The target was the addiction module toxin RelE from Candidatus Yonathbacteria.

Target sequence: MYELAFAKSFRTSIKRLSQSKDSRIISARLEVVVESIRQRKTIDRKYKDHALRGEYLGYRECHIKPDVLLLYEVDEQMLLVTLVNIGSHSELFGS

Starting nanobody, numbered sequentially along the chain: QVQLQESGGGLVQPGGSLRLSCAASGFTESILYYRWYRQAPGEEREFVAFIDVDDGSTNYADSVKGRFTISRDNGKNTLYLQMNSLKPEDTAVYFCVAKGILFGNSWGQGTQVTVSS

Here is the predicted structure of the unmutated complex.
Amino acid sequence: MYELAFAKSFRTSIKRLSQSKDSRIISARLEVVVESIRQRKTIDRKYKDHALRGEYLGYRECHIKPDVLLLYEVDEQMLLVTLVNIGSHSELFGS
Amino acid sequence: QVQLQESGGGLVQPGGSLRLSCAASGFTESILYYRWYRQAPGEEREFVAFIDVDDGSTNYADSVKGRFTISRDNGKNTLYLQMNSLKPEDTAVYFCVAKGILFGNSWGQGTQVTVSS
């Protein structure tokens, strides 16, 4: 299993999302996705998990909901998953 | 998962003081904020105090404002509730609660505070 770390940007974003009306759905789906990542299991196809390219090479993203993306990275040497950020495409990458 | 254990409750006279402690263990990096709740026999659970882990901001129920203070230690694994000017109506079981990133609330087992002459 991987260890988990949380970037400061992720902590800030998740606090904002916890105040939203969709917080229960986001929390439930995030728990499922993160547990799959931790256990090195296949993430359910509906979350559209994939590697990023270009300036975000080394990062992965998955879709918790249509406009709520999880940005994360995996360090295979340290066996560490870092949850980098969560939010809309524009919040994560700029519009 | 996060585990919470309260301590420091007891019997105290009106006007007295107590300091409750809550030791947090396990995946404490996942905690966003802490709260204290209390519950008197036959009553619903009542919010007492709140502290944000990142910015340290606090909030209190009107019934305890000015008398109770929530804080955390330098290691940030122990939560405190300083209770001053205690009244009989403060008699309750006090619970510490942690809200986590990936898991719902984690509750301690509670500690009894009894204020009576």
């Amino acid at each position: 299993m991987y260890e988990l770390a949380f970037a400061k940007s992720f902590r800030t974003s998740i606090k904002r999302l916890s105040q939203s009306k969709d917080s229960r759905i986001i929390s439930a789906r995030l728990e499922v996705v993160v547990e799959s990542i931790r256990q090195r299991k296949t993430i359910d196809r509906k979350y559209k998990d994939h590697a990023l390219r270009g300036e975000y090479l080394g990062y992965r993203e998955c879709h918790i909901k249509p406009d709520v993306l999880l940005l994360y990275e995996v360090d295979e040497q340290m066996l560490l998953v870092t949850l980098v950020n969560i939010g809309s495409h524009s919040e994560l990458f700029g519009s | 998962q996060v585990q919470l254990q309260e301590s420091g409750g007891g019997l105290v006279q009106p006007g007295g003081s107590l300091r409750l402690s809550c030791a947090a263990s396990g995946f404490t990096e996942s905690i966003l904020y802490y709260r204290w709740y209390r519950q008197a026999p036959g009553e619903e659970r009542e919010f007492v105090a709140f502290i944000d882990v990142d910015d340290g901001s606090t909030n209190y129920a009107d019934s305890v404002k000015g008398r109770f203070t929530i804080s955390r230690d330098n290691g940030k694994n122990t939560l405190y509730l300083q209770m001053n000017s205690l009244k009989p109506e403060d008699t309750a079981v006090y619970f510490c609660v942690a809200k986590g990133i990936l898991f719902g609330n984690s509750w301690g087992q509670g500690t009894q505070v009894t204020v009576s002459s």

All structures and binding changes here came from a computational model that scored predicted interfaces, not from measurement.

The first candidate gave the nanobody serine in place of Asp52 and isoleucine in place of Leu102, and it was disfavored by the calculation. Asp52 in CDR2 had formed a salt bridge with target Lys15, while Leu102 in CDR3 had rested against target Leu30 and Val34. No reliable pose emerged, so the lost charge and the altered branching were both suspects. The starting design remained the template for further mutations.

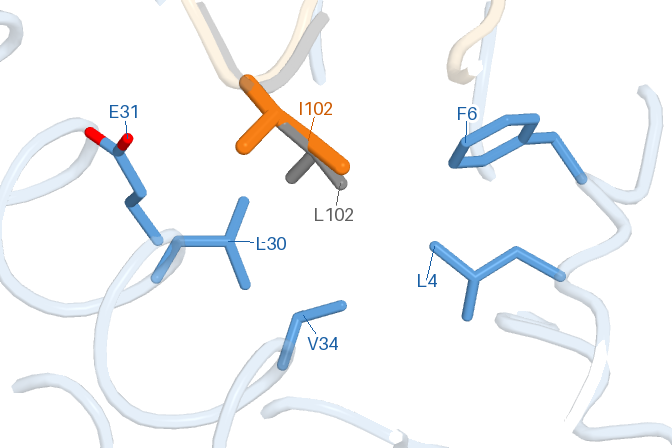
Isoleucine in place of Leu102, overlaid on the template's pose near target Leu30, Glu31 and Val34, with the old side chain gray, the new one orange and target residues blue. These views use one predicted model apiece and draw its polar contacts as dashes; only those that persist from model to model count as bonds in the text.

With methionine in place of Tyr34 (CDR1) and serine in place of Gly104 (CDR3), the nanobody was predicted to bind better, and this became the template. Neither position touched the target consistently before or after, so contacts did not explain the gain.

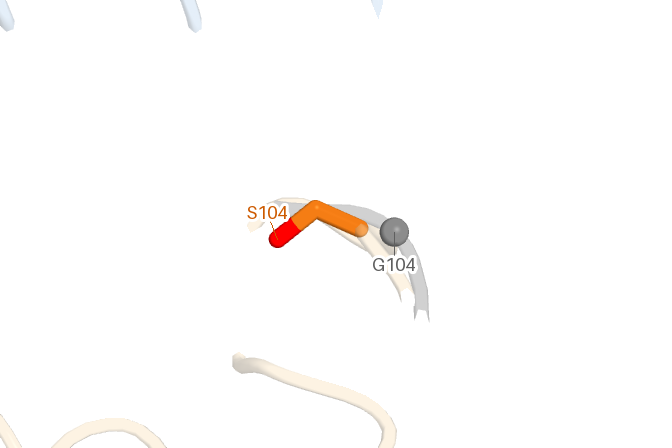
Serine in place of Gly104, with no target residue close enough to draw.

Tryptophan in place of Tyr33, in CDR1, had a positive predicted effect and was carried forward. Tyrosine had lain against target Lys15, and the larger ring also reached Ser18, suggesting a benefit from covering more of that helix. Other contacts rearranged: nanobody Glu29, Leu32 and Leu102 picked up target Phe6, Arg11 and Glu31, respectively, while Ile101 left target Ile14 and Leu102 left target Val34.

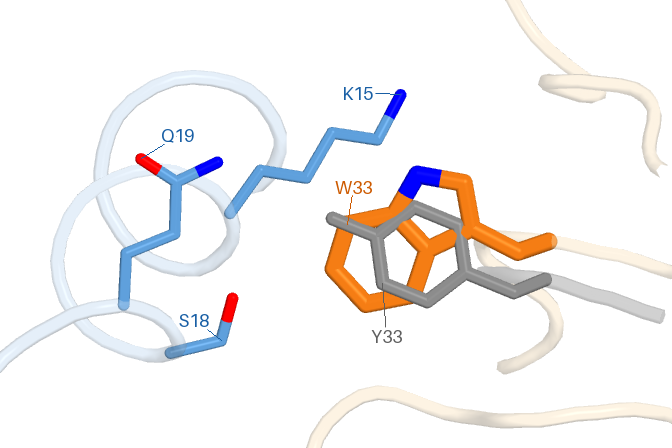
Tryptophan in place of Tyr33, beside target Lys15, Ser18 and Gln19.

A candidate with tyrosine in place of Asp54 and serine in place of Leu102 was far inferior by the score. Asp54 in CDR2 had made salt bridges to target Arg11 and Lys15, and Leu102 had packed against target Leu30 and Glu31. Removing a charge and a hydrophobic side chain together left no dependable pose.

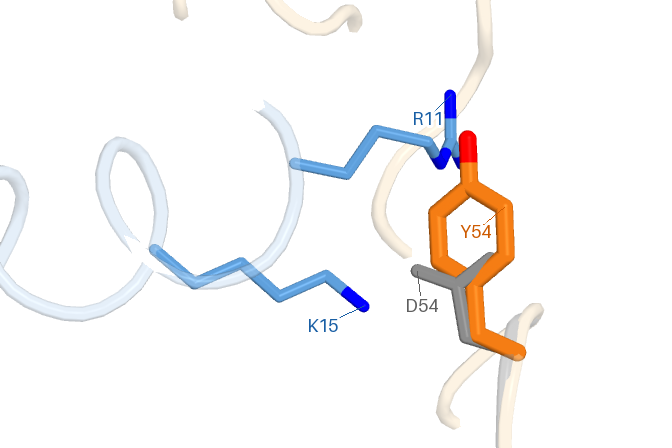
Tyrosine in place of Asp54, overlaid on the template's pose near target Arg11 and Lys15.

Arginine in place of Leu102, together with serine in place of Phe103, was predicted to be very harmful. These CDR3 neighbors had covered target Leu30 and Glu31, and Ile14, Ser18, Ser23 and Ser27, respectively. The model could not place this candidate with confidence, plausibly because the loop had lost so much nonpolar surface.

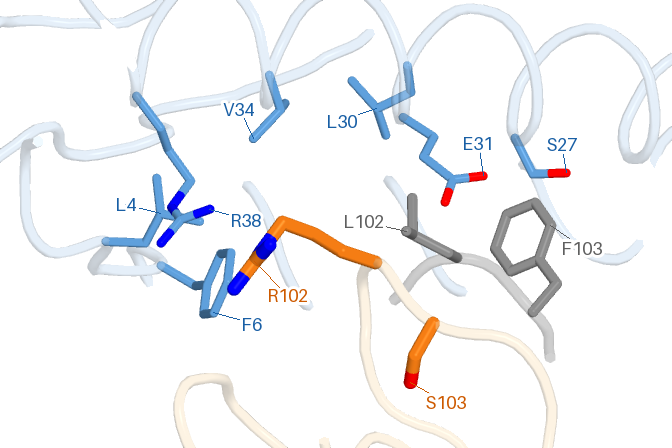
Arginine in place of Leu102 and serine in place of Phe103, overlaid on the template's pose near target Ser27, Leu30, Glu31 and Val34.

The calculation favored threonine in place of Ser57 (CDR2) combined with glutamate in place of Lys99 (CDR3), and both joined the template. Neither position had a persistent target contact in either form, leaving the cause unresolved.

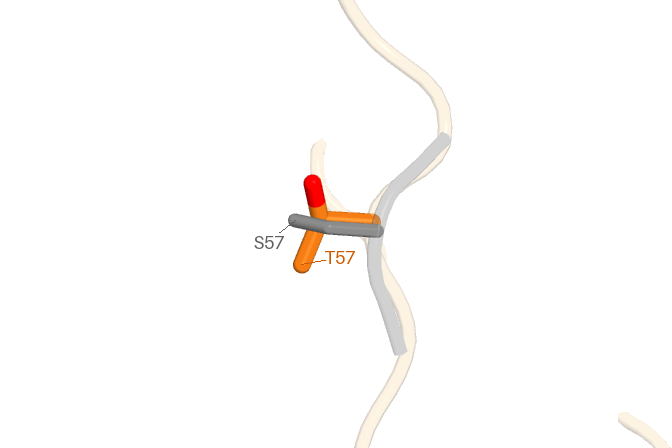
Threonine in place of Ser57, with no target residue within drawing range.

Glutamate in place of Asp54 was predicted to bind much worse. It kept the packing and salt bridge with target Arg11 but lost the bridge to Lys15. Since the charge was unchanged, the shorter aspartate apparently positioned its carboxylate better for engaging both basic residues.

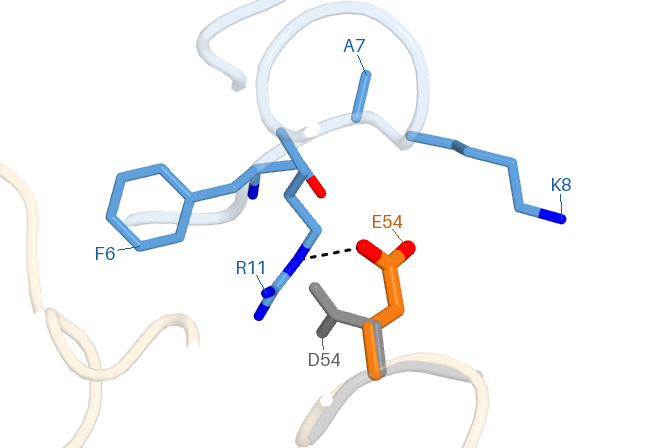
Glutamate in place of Asp54 near target Phe6, Lys8 and Arg11, with the template overlaid on the new pose.

For serine in place of Asp52 plus phenylalanine in place of Asp54, the predicted effect was strongly negative. Their salt bridges to target Arg11 and Lys15 vanished and the pose shifted, leaving Ser52 without a stable contact and Phe54 against target Glu35, Ser36, Gln39 and Lys41. Nanobody Phe27 and Glu29 left target Phe6, and Glu29 lost its backbone hydrogen bond to Arg11. The aspartates seemed to help fix the whole orientation.

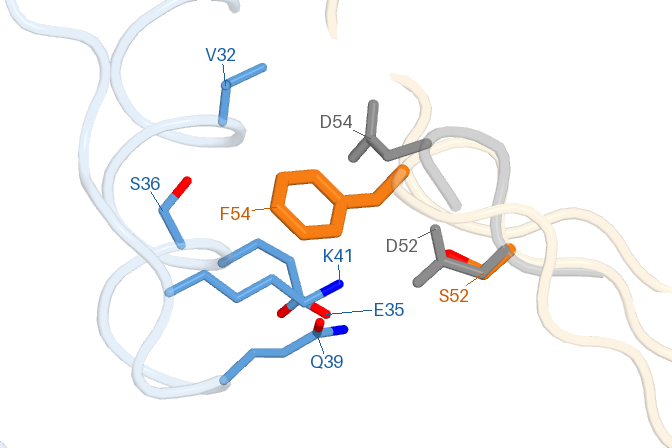
Serine in place of Asp52 and phenylalanine in place of Asp54 near target Glu35, Ser36, Gln39 and Lys41, with the template overlaid on the new pose.

Tyrosine in place of Glu29 (CDR1) with threonine in place of Ile101 (CDR3) was strongly disfavored by the calculation. Tyr29 kept the contacts with target Phe6 and Arg11, removed a negative charge near target Glu3 and added a hydrogen bond to the backbone of target Leu4. Thr101, however, touched only target Phe6, whereas isoleucine had also reached Phe10. That thinner hydrophobic packing may have outweighed any gain at position 29.

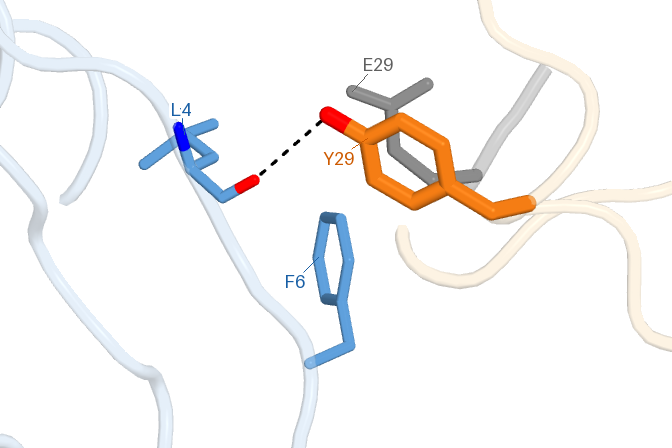
Tyrosine in place of Glu29, beside target Leu4 and Phe6.

The candidate carrying leucine in place of Glu29 and threonine in place of Phe103 was predicted to bind worse. Leu29 retained the backbone hydrogen bond to target Arg11 but lost Phe6. Thr103 held none of the ring's contacts with target Ile14, Ser18, Ser23 and Ser27. Nanobody Leu102 regained target Val34, apparently too little to compensate.

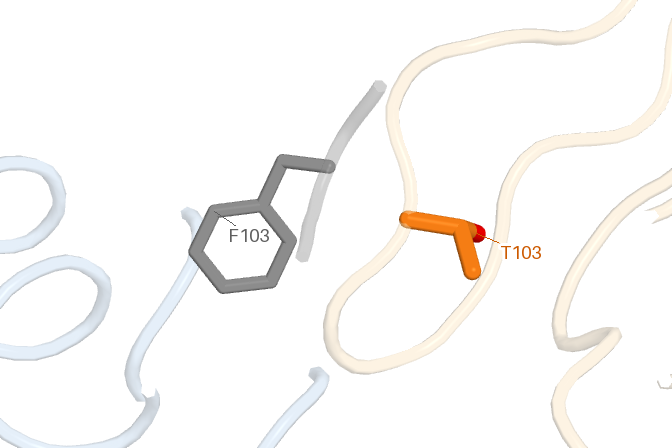
Threonine in place of Phe103, with the template overlaid on the new pose and no target residue near enough to draw.

On its own, methionine in place of Phe103 was inferior by the score. It touched the same target residues, and nanobody Leu102 even gained a backbone hydrogen bond to target Ser27. The contacts alone did not account for this, though a flat, rigid ring might suit the site better than a flexible chain.

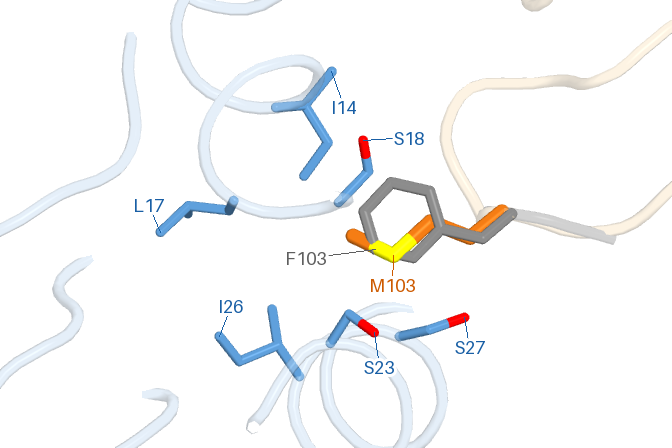
Methionine in place of Phe103, among target Ile14, Ser18, Ser23 and Ser27.

Isoleucine in place of Thr28 (CDR1) and glutamine in place of Glu99 were together predicted to be harmless, with no clear benefit. Both positions lacked lasting target contacts before and after, and the template stayed as it was.

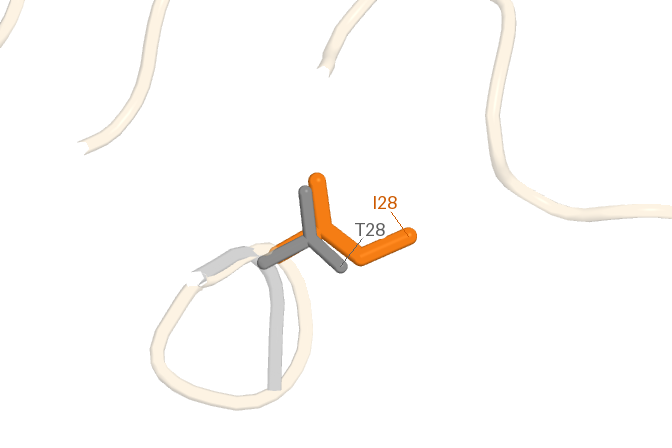
Isoleucine in place of Thr28, with no target residue close enough to show.

Valine in place of Leu32 (CDR1), paired with proline in place of Phe103, was predicted to bind far worse. Leucine had spanned target Arg11, Ile14 and Lys15, but valine reached only Lys15, and proline retained only target Ser27. Nanobody Ile101 gained target Arg11 and Ile14, Leu102 traded target Glu31 for Val34, and Glu29 left target Phe6. The smaller side chains probably left the helix poorly covered, and proline may also have constrained CDR3.

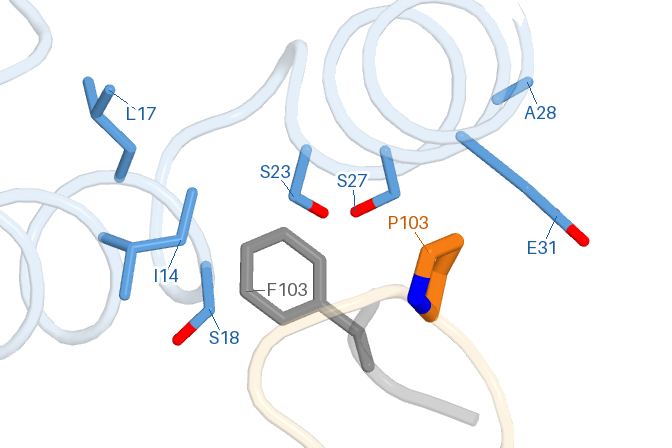
Proline in place of Phe103, near target Ile14, Ser18, Ser23 and Ser27.

The predicted effect of valine in place of Glu29 and glutamate in place of Asp52 was negative. Val29 preserved the contacts with target Phe6 and Arg11 and removed the like charge near Glu3. Glu52 kept the salt bridge to target Lys15 and also packed against it. Nothing in these contacts explained the decline.

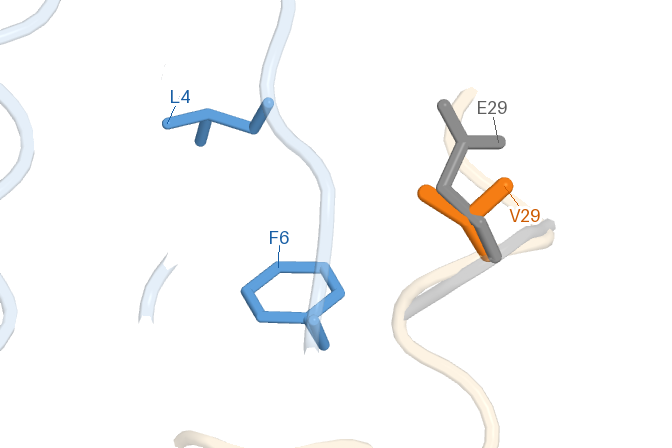
Valine in place of Glu29, beside target Leu4 and Phe6.

Phenylalanine in place of Leu102 with tyrosine in place of Phe103 was superior by the score and became the template. Phe102 covered target Val34 as well as Leu30 and Glu31. Tyr103 kept the old ring's packing and added hydrogen bonds to the backbone of target Ile14 and Ser18. Broader hydrophobic coverage and a well-placed hydroxyl could each have helped, but neither mutation was tested alone.

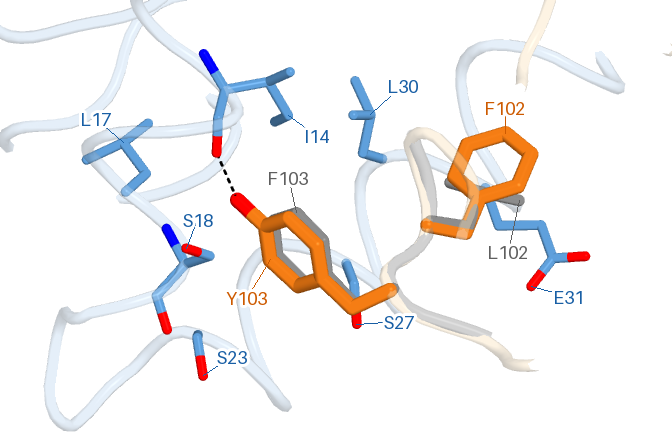
Phenylalanine in place of Leu102 and tyrosine in place of Phe103, near target Ile14, Ser18, Ser27, Leu30 and Glu31.

Asparagine in place of Ile101 was heavily disfavored by the calculation. It still touched target Phe6 and Phe10, but nanobody Tyr103 lost its packing and hydrogen bond with target Ile14. A polar amide likely suited this aromatic patch poorly, consistent with the earlier threonine candidate.

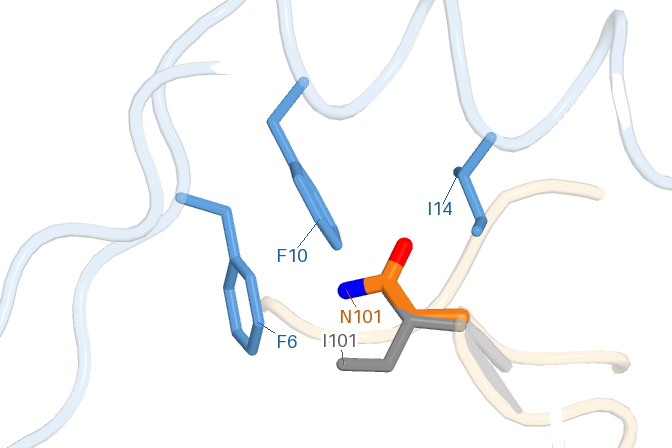
Asparagine in place of Ile101, beside target Phe6, Phe10 and Ile14.

Serine in place of Asp54 was predicted to be severely harmful. Without the carboxylate that had bridged target Arg11 and Lys15, no trustworthy pose was found. Together with the glutamate candidate, this suggested that both charge and length mattered here.

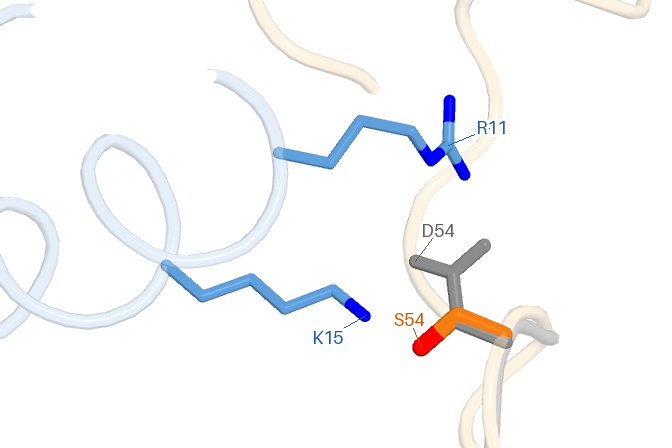
Serine in place of Asp54, overlaid on the template's pose near target Arg11 and Lys15.

With aspartate in place of Phe27 and glutamate in place of Leu32, the candidate was predicted to bind much worse. In CDR1, Phe27 had rested on target Leu4 and Phe6, and Leu32 on target Ile14 and Lys15. The pose became uncertain, probably because charged groups were a poor match for those largely nonpolar surfaces.

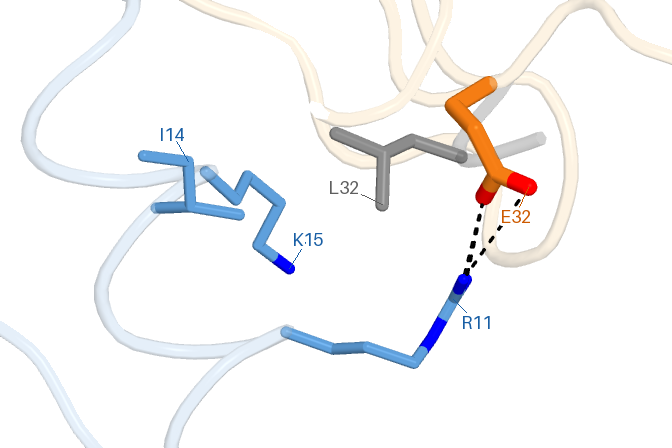
Glutamate in place of Leu32, near target Arg11, Ile14 and Lys15.

The best design overall was the template carrying Trp33, Met34, Thr57, Glu99, Phe102, Tyr103 and Ser104. It was predicted to bind far better than the start, with a confidently modelled interface.

Final nanobody: QVQLQESGGGLVQPGGSLRLSCAASGFTESILWMRWYRQAPGEEREFVAFIDVDDGTTNYADSVKGRFTISRDNGKNTLYLQMNSLKPEDTAVYFCVAEGIFYSNSWGQGTQVTVSS

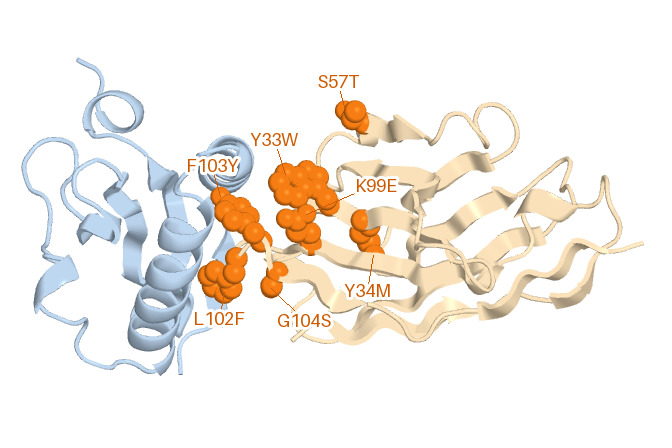
The final complex, with the target pale blue, the nanobody pale orange and side chains that differ from the start as orange spheres.

The predictions favored a binder combining precise charge pairing with broad hydrophobic coverage. Target Arg11 and Lys15 called for short acidic side chains, most clearly aspartate at nanobody position 54, supported by Asp52. In CDR1, the preferred design set Phe27 on target Leu4 and Phe6, Leu32 on Ile14 and Lys15, and the large ring of Trp33 on Lys15 and Ser18, while the backbones of nanobody Glu29 and Ile31 hydrogen-bonded to target Arg11.

In CDR3, the calculation preferred nonpolar Ile101 against target Phe6 and Phe10, and an aromatic pair beside it: Phe102 over target Leu30, Glu31 and Val34, and Tyr103 between target Ile14, Ser18, Ser23 and Ser27, where it also bonded to the helix backbone. The predictions argued against lengthening or neutralizing Asp54, making position 101 polar and removing the ring at 103. On the weaker evidence of paired mutations, they also disfavored small or charged side chains at nanobody positions 32 and 102, and an acidic one at 27.